Scientist: How does a binder grip exposed β-strands where greasy side chains lie among acidic ones? It has to cover the former without stranding the latter away from water. That is the problem at this site on HypA, a hydrogenase maturation factor from Bacillota.

The target sequence is MHEIGIVRAMAKTVTDYAEANGIDKVAEIVLDIGELSLVIPEYVEELYAPVVQGTFLEDTKLIINIVPGMAVCDNCDDVFNVVEHEGYCPNCGSFDKEVLSGQEFLIREIHVDEAEEGEEETEAAAEEKSEA

The starting nanobody, numbered sequentially, is QVQLQESGGGLVQPGGSLRLSCAASGSTFEIFIMGWYRQVPGKERELVATIISDGSTHFADSARGRFTISRGNAKNTVYLQMNNLKPEDTAVYYCWSILYDDTTTRTWGQGTQVTVSS

Backbone model:
């Protein structure tokens, strides 16, 4: 899957959500991309502007948060960054681990601003509900 | 800089309960993971539980089903609820944290003693 397809799907998701909830404009999209998600954040940044040009989201900022790829070693309980250590526990060298974070690709928040003076009700931010 | 302060340790009988607290101060907005290790003198530390900024949790096998980990309303405090305590749970319990921007550096509290004894 090309990153352009991922960016298009994300843009559609935000647009559909905004339409369903009567949101007139979206100021920002906050996107979490995990280090272990197989999505390259730099490509998402580069492809965003062309994808949203001429659409509902043309003036919408994209904010990307990189989520660290953390795991706990199944052998020795060390908690370590998977990418930094190439998947091996830095304490004992085991490759066996349970991933704690970093597989995310999700829209964390959608921020709605109202540029009009005197209007204060535009705090209805759409937030993607996290799965427990 | 983040500072961590544990509290809630003490002496408890087998089958009892304790609740440990870890209060974070300083640049707490940078905290990605908080959790607990425990250590018996002369032995290596073992992981007890973690909680990530998104609320997801992980438990060691020895703690699973007996312990819960949660975050306070302000998200600067983490609690470890320990139920059905056993003598083998006796240890110094350390809170620690890992930051978003530097996952190689650990911040540790000073430790709180938990003793499970008749």
């Amino acid at each position: 899957m090309h990153e352009i397809g991922i960016v298009r799907a994300m843009a559609k998701t935000v647009t559909d959500y905004a339409e369903a909830n009567g949101i007139d404009k979206v100021a920002e999209i906050v996107l979490d991309i995990g280090e272990l998600s197989l999505v390259i954040p730099e490509y998402v940044e580069e492809l965003y502007a062309p994808v949203v040009q001429g659409t509902f989201l043309e003036d919408t900022k994209l904010i990307i948060n990189i989520v660290p790829g953390m795991a706990v070693c199944d052998n020795c309980d060390d908690v370590f960054n998977v990418v930094e250590h190439e998947g091996y526990c830095p304490n004992c060298g085991s490759f066996d681990k349970e991933v704690l974070s970093g597989q995310e690709f999700l829209i964390r928040e959608i921020h709605v601003d109202e540029a009009e003076e005197g209007e204060e009700e535009t705090e209805a931010a759409a937030e993607e509900k996290s799965e427990a | 800089q983040v500072q961590l302060q544990e509290s809630g340790g003490g002496l408890v009988q087998p089958g009892g309960s304790l609740r440990l607290s870890c209060a974070a101060s300083g640049s707490t907005f940078e905290i990605f993971i908080m959790g607990w290790y425990r250590q018996v003198p002369g032995k290596e530390r073992e992981l007890v539980a973690t909680i990530i900024s998104d609320g997801s949790t992980h438990f060691a096998d020895s703690a699973r089903g007996r312990f819960t980990i949660s975050r306070g309303n302000a998200k600067n405090t983490v609690y470890l609820q320990m139920n059905n305590l056993k003598p083998e749970d006796t240890a110094v319990y350390y809170c620690w944290s890992i930051l978003y921007d530097d996952t190689t550096t650990r911040t540790w509290g000073q430790g709180t003693q938990v003793t499970v004894s008749s």

Colleague: Every structure and binding effect here is computed, and none is measured. Replacements are always in the nanobody, and the residues they touch belong to the target.

Scientist: What about I52M, Y100F, T103Y and R106M? CDR2's Ile52 touches target Leu100 and Ser101. In CDR3, Tyr100 touches Pro68, Thr103 meets Pro68 and Met70 and hydrogen-bonds to Asn81, and Arg106 bonds to Val79's backbone.

Colleague: Predicted affinity is lower, so the start remains the running best. Met52 keeps only target Leu100, and Phe100 keeps Pro68. Tyr103 and Met106 make packing contacts but neither hydrogen bond, which may explain the loss.

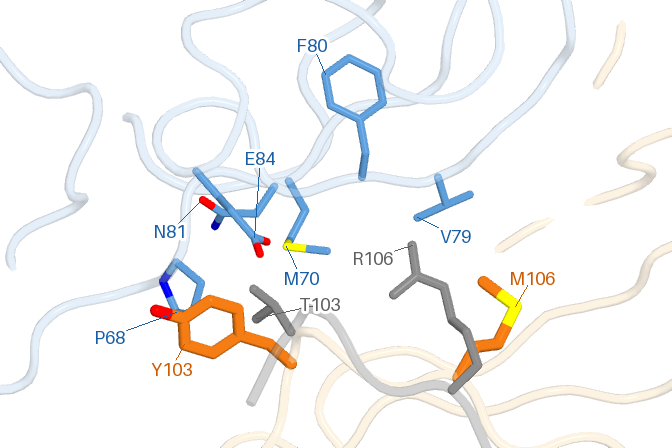
T103Y and R106M near target Met70, Val79 and Asn81, with old side chains gray, new ones orange and target residues blue. Only one of the repeated predictions is pictured each time, with dashes for its possible hydrogen bonds; the text counts only contacts that most of the models share.

Scientist: And I52Y, H58F, I98F and Y100Q? CDR2's His58 touches Val72 and target Leu100 and hydrogen-bonds to Glu98, while CDR3's Ile98 covers Met70 and Val79.

Colleague: A large predicted loss, with no reliable binding geometry. Phenylalanine cannot supply histidine's hydrogen bond, and the larger rings may crowd the strands.

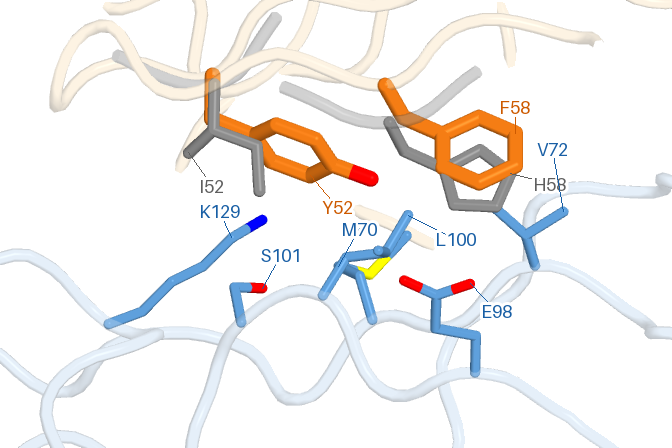
H58F and I52Y near target Val72, Glu98 and Leu100.

Scientist: Take T50L, I52L, S53N and T104D. Thr50 grazes target Leu100 beside Ile52, Ser53 has no stable partner, and Thr104 brushes Glu84.

Colleague: This is a better predicted binder and becomes the running best. Leu50 and Leu52 both rest on target Leu100, and Asn53 stays free. Asp104 hydrogen-bonds to His85, though it sits near the like-charged Glu84. The added contacts may outweigh His58 losing Glu98.

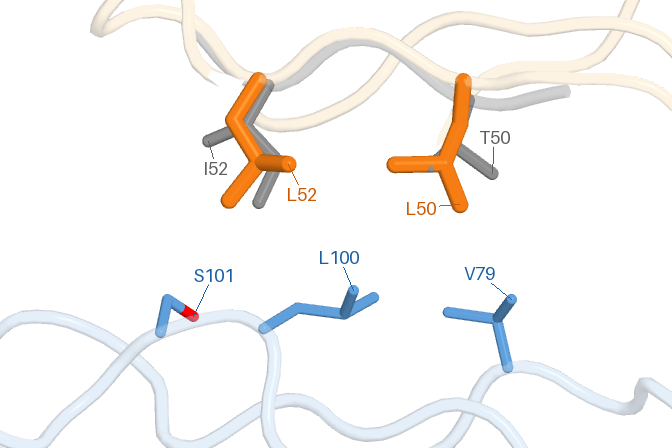
I52L and T50L near target Val79, Leu100 and Ser101.

Scientist: What of F32N with H58M? CDR1's Phe32 spans Val67, Pro68, Met70 and Ser101, and His58 now touches Val72 and target Leu100.

Colleague: Predicted affinity is much lower, and the placement is uncertain. A small amide is probably poor cover for that mostly nonpolar patch.

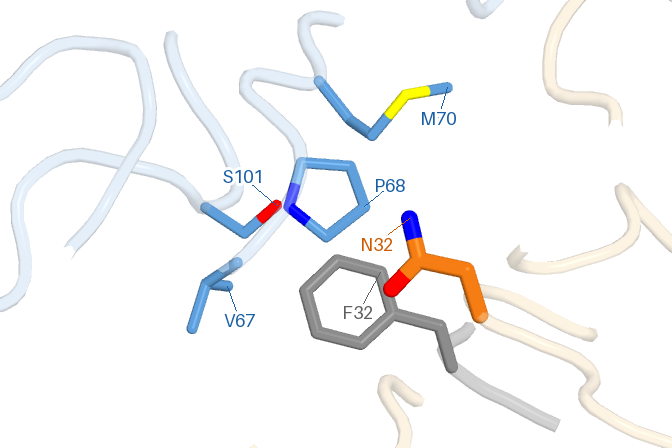
F32N near target Val67, Pro68, Met70 and Ser101.

Scientist: Consider F32W, L50K, H58I and Y100R. Leu50 touches target Leu100, while Tyr100 lies on Pro68 and bonds to Ile66's backbone.

Colleague: They are predicted to destabilize the complex greatly, leaving no trustworthy arrangement. Lysine's charge against a leucine is one plausible cost.

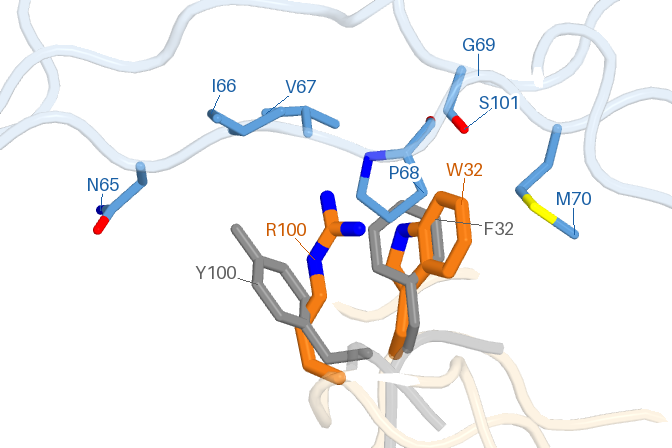
F32W and Y100R overlaid on the running best's pose, near target Ile66, Pro68 and Met70.

Scientist: How about F32I with D54L? Besides Phe32's patch, that involves CDR2's Asp54, near the like-charged target Glu104.

Colleague: The pair is a predicted loss. Leu54 removes the charge pairing and touches Arg108, but Ile32 reaches only Pro68. The lost coverage probably dominates.

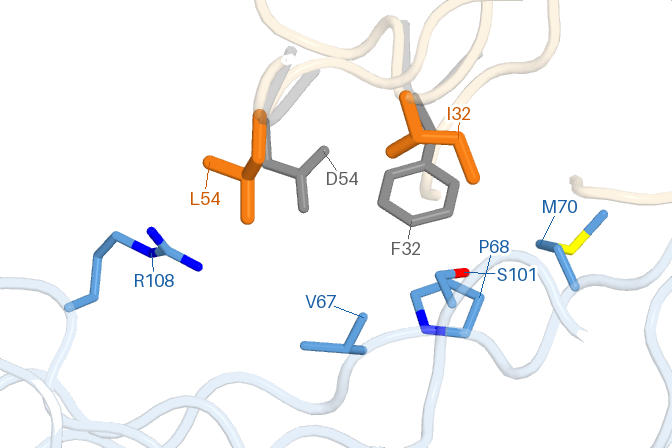
F32I and D54L near target Pro68, Met70 and Arg108.

Scientist: And W96L with Y100L in CDR3? Trp96 rests on Val79, and Tyr100 still meets Ile66 and Pro68.

Colleague: A predicted gain, giving a new running best. Leu96 has no lasting contact, and binder Leu100 keeps Pro68. Asp104 gains Met70 and a hydrogen bond to Asn81, and His58 regains Glu98, although Leu50 loosens and His58 leaves Val72. Smaller side chains may let the loop settle differently.

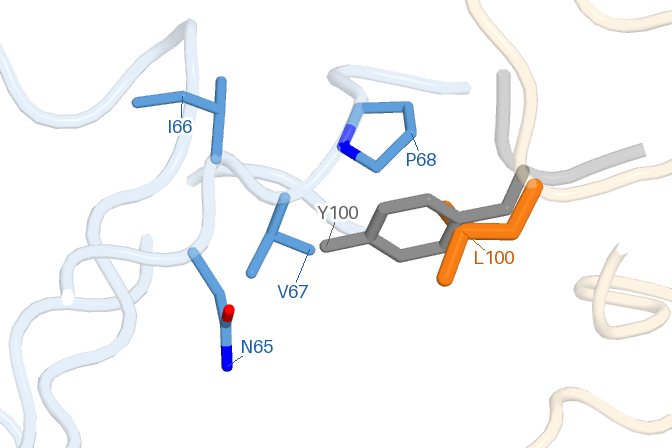
Y100L near target Ile66, Val67 and Pro68.

Scientist: What do L50V, L52F, I98L and L100M do? Leu50 now skims Val72, Val79 and target Leu100. Leu52 touches that same leucine, Ile98 covers Met70 and Val79, and binder Leu100 meets Pro68.

Colleague: They make a far poorer predicted binder. Phe52 adds Ser101 and Met100 keeps Pro68, but Val50 only grazes Val79 and Leu98 hardly reaches Met70. Framework Leu47 also loses its backbone bond to Asp77. All four remain hydrophobic, so shape seems to matter.

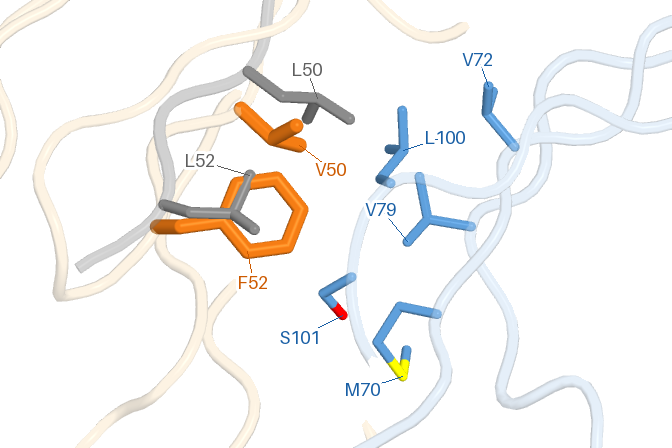
L52F and L50V near target Val72, Val79 and Leu100.

Scientist: Suppose F32W comes with I33V, where CDR1's Ile33 touches Met70?

Colleague: Predicted affinity falls sharply. Trp32 keeps Pro68 and Met70 but misses Val67 and Ser101. Val33 and Ile98 both lose Met70, suggesting that packing around this methionine matters.

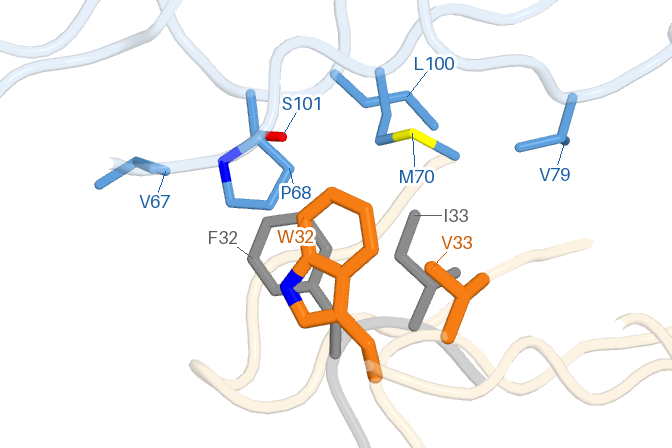
F32W and I33V near target Val67, Pro68 and Met70.

Scientist: And F32K with I33Y, at those same Met70 contacts?

Colleague: The pair is predicted to be strongly deleterious, with no dependable pose. Charge and extra bulk may both suit this nonpolar spot badly.

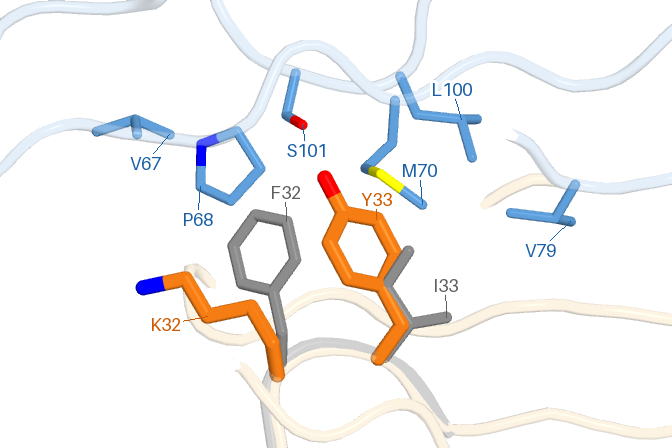
F32K and I33Y overlaid on the running best's pose, near target Pro68 and Met70.

Scientist: Take F32W, L50M, L100S and D104G. Binder Leu100 covers Pro68, and Asp104 meets Met70 and Asn81.

Colleague: A large predicted loss, and the docking is unresolved. Serine offers little nonpolar surface, and glycine has no side chain to offer Asn81, so either could contribute.

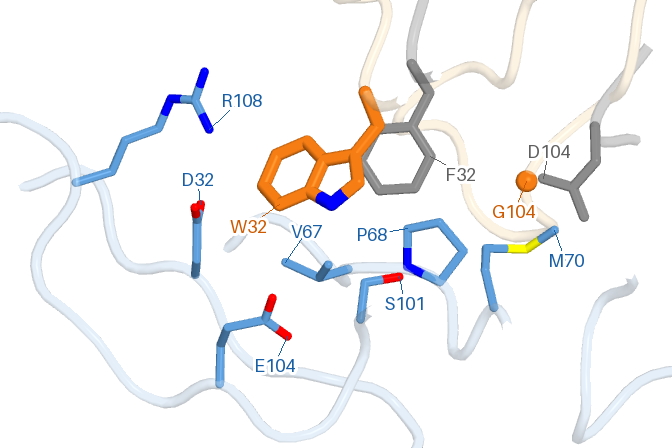
F32W and D104G with target Pro68, Met70 and Ser101.

Scientist: What about F32S with H58N? Phe32 covers its usual patch, and His58 touches Glu98 and target Leu100.

Colleague: Predicted affinity is far lower. Asn58 hydrogen-bonds to Glu98 and keeps the leucine, and Thr103 takes over Asp104's contacts. Ser32 holds nothing steadily, making it the likelier cause.

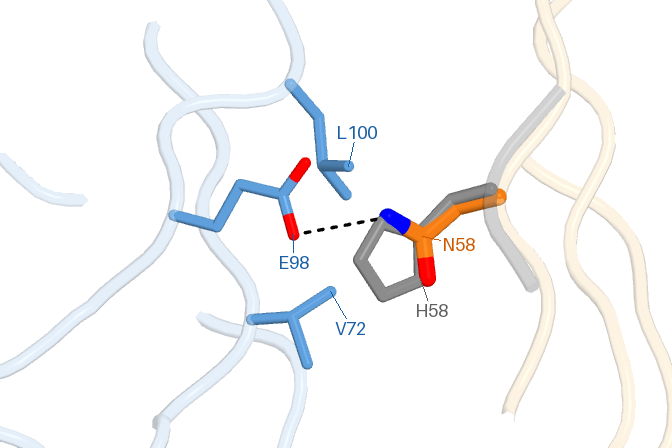
H58N near target Val72, Glu98 and Leu100.

Scientist: Then F32Y, L52F, I98Y and D104H? The old residues all touch Met70 except Leu52, which lies on target Leu100.

Colleague: This mutant is a much poorer predicted binder. Tyr32 loses Val67 but bonds to Ser101, while Phe52 and Tyr98 keep their partners. His104 trades Met70 and the Asn81 bond for a bond to Glu84. These contacts don't explain so large a drop.

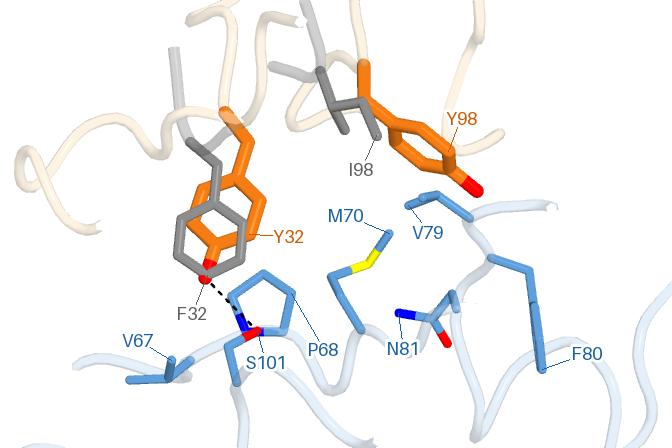
F32Y and I98Y near target Met70, Val79 and Ser101.

Scientist: How do F32W, L50N, L52Y and I98A fare? The originals line the patch from Pro68 and Met70 across to Val79 and target Leu100.

Colleague: They are predicted to destabilize the complex severely, and no pose is convincing. Alanine may leave a gap over Met70 and Val79, while the larger rings may fit badly.

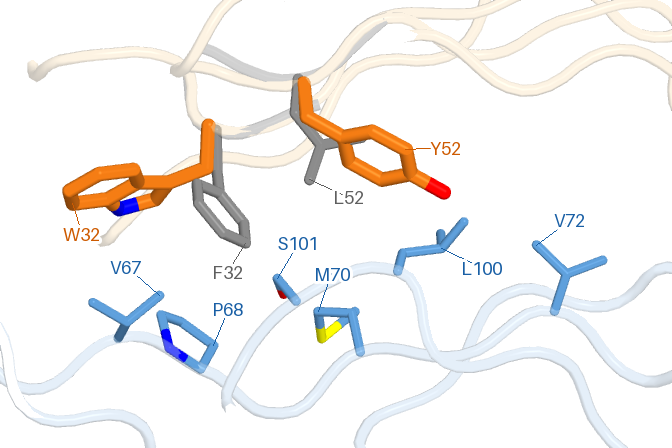
F32W and L52Y overlaid on the running best's pose, near target Met70 and Leu100.

Scientist: And I33A with H58Y, changing contacts to Met70 and to Glu98 and target Leu100?

Colleague: Another large predicted loss, without a credible placement. Alanine is probably too short to reach Met70, though tyrosine's bulk could also contribute.

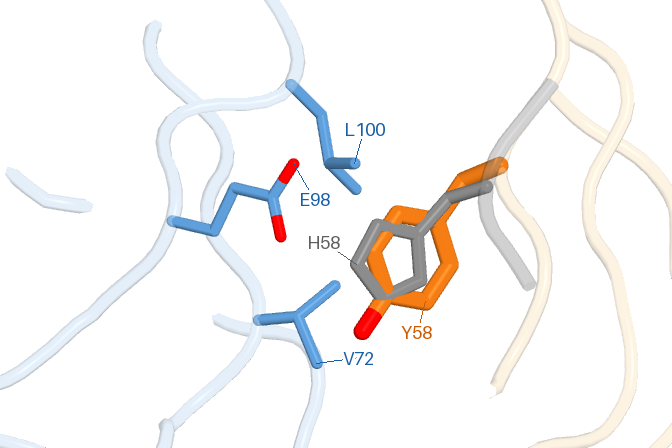
H58Y near target Val72, Glu98 and Leu100.

Scientist: What of L50H with D104G? Leu50 lightly touches nonpolar residues, and Asp104 bonds to Asn81.

Colleague: The combination is predicted to be highly deleterious, and its geometry is unclear. A polar ring may sit poorly there, and glycine may loosen CDR3.

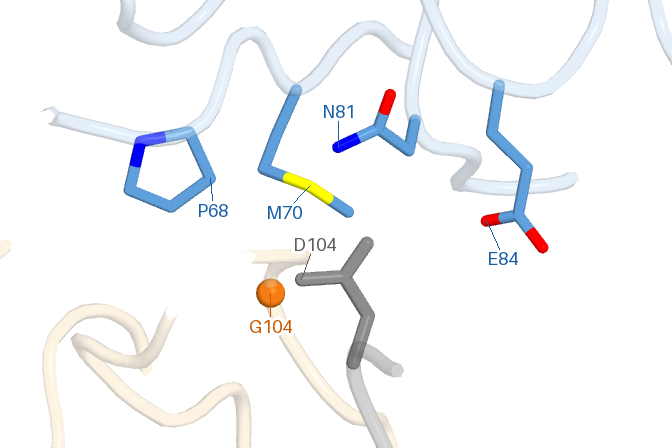
D104G near target Met70, Asn81 and Glu84.

Scientist: Consider L100F with R106H. Binder Leu100 touches Pro68, while Arg106 now forms a salt bridge with Asp78 besides its bond to Val79's backbone.

Colleague: That is predicted to be roughly neutral, so the running best stands. Phe100 keeps Pro68, His106 keeps the backbone bond, and Thr103 assumes Asp104's contacts. The salt bridge seems dispensable in this combination.

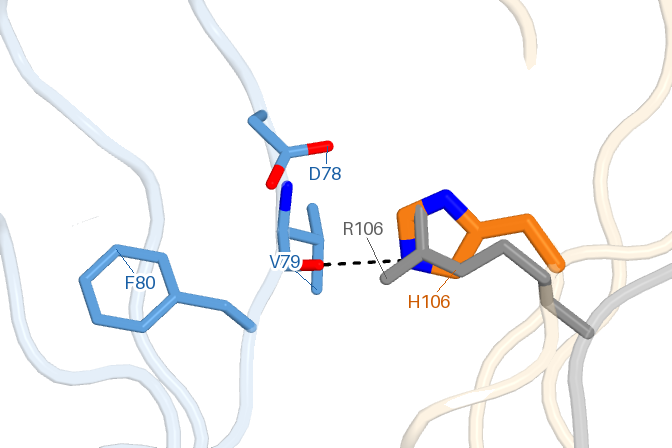
R106H near target Asp78, Val79 and Phe80.

Scientist: And F32V with L52F, at the Met70 patch and target Leu100?

Colleague: Predicted affinity drops steeply, with no well-defined pose. Valine may cover too little, and the ring at 52 may be too bulky.

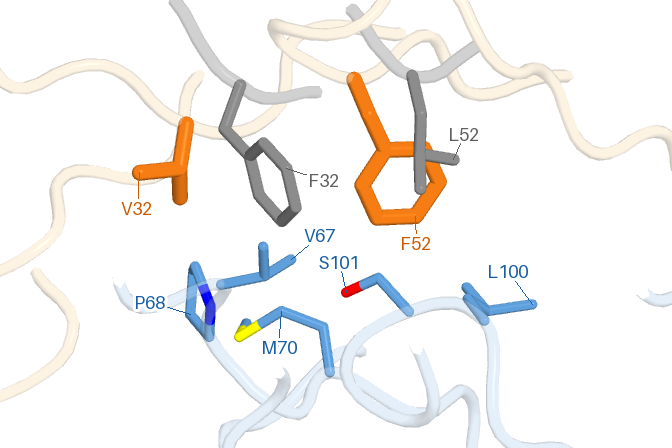
F32V and L52F near target Pro68, Met70 and Leu100.

Scientist: Which design is best overall?

Colleague: The one carrying T50L, I52L, S53N, W96L, Y100L and T104D. It is a better predicted binder than the start, with a confidently modelled interface.

Its sequence is QVQLQESGGGLVQPGGSLRLSCAASGSTFEIFIMGWYRQVPGKERELVALILNDGSTHFADSARGRFTISRGNAKNTVYLQMNNLKPEDTAVYYCLSILLDDTDTRTWGQGTQVTVSS

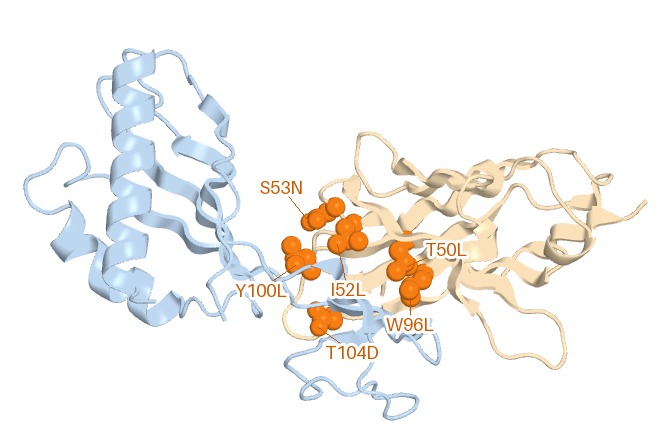
The final complex, with the target pale blue, the binder pale orange and side chains that differ from the start as orange spheres.

Scientist: So what does this target want?

Colleague: No replacement appears alone, so each preference is an inference. The predictions favor Phe32 across Val67, Pro68, Met70 and Ser101, with Ile33 on Met70 and Ile98 on Met70 and Val79. They favor leucines at 50 and 52 facing target Leu100, His58 beside Glu98, and leucine or phenylalanine at binder position 100 over Pro68. Leucine can stand in for Trp96.

Around that core, they favor hydrogen bonds: framework Tyr37 and Leu47 to Asp77, arginine or histidine at 106 to Val79's backbone, and a polar side chain at 103 or 104 to Asn81. They disfavor aromatic rings at 52, glycine at 104, and every tested substitute for the binder's Phe32, Ile33, His58 and Ile98.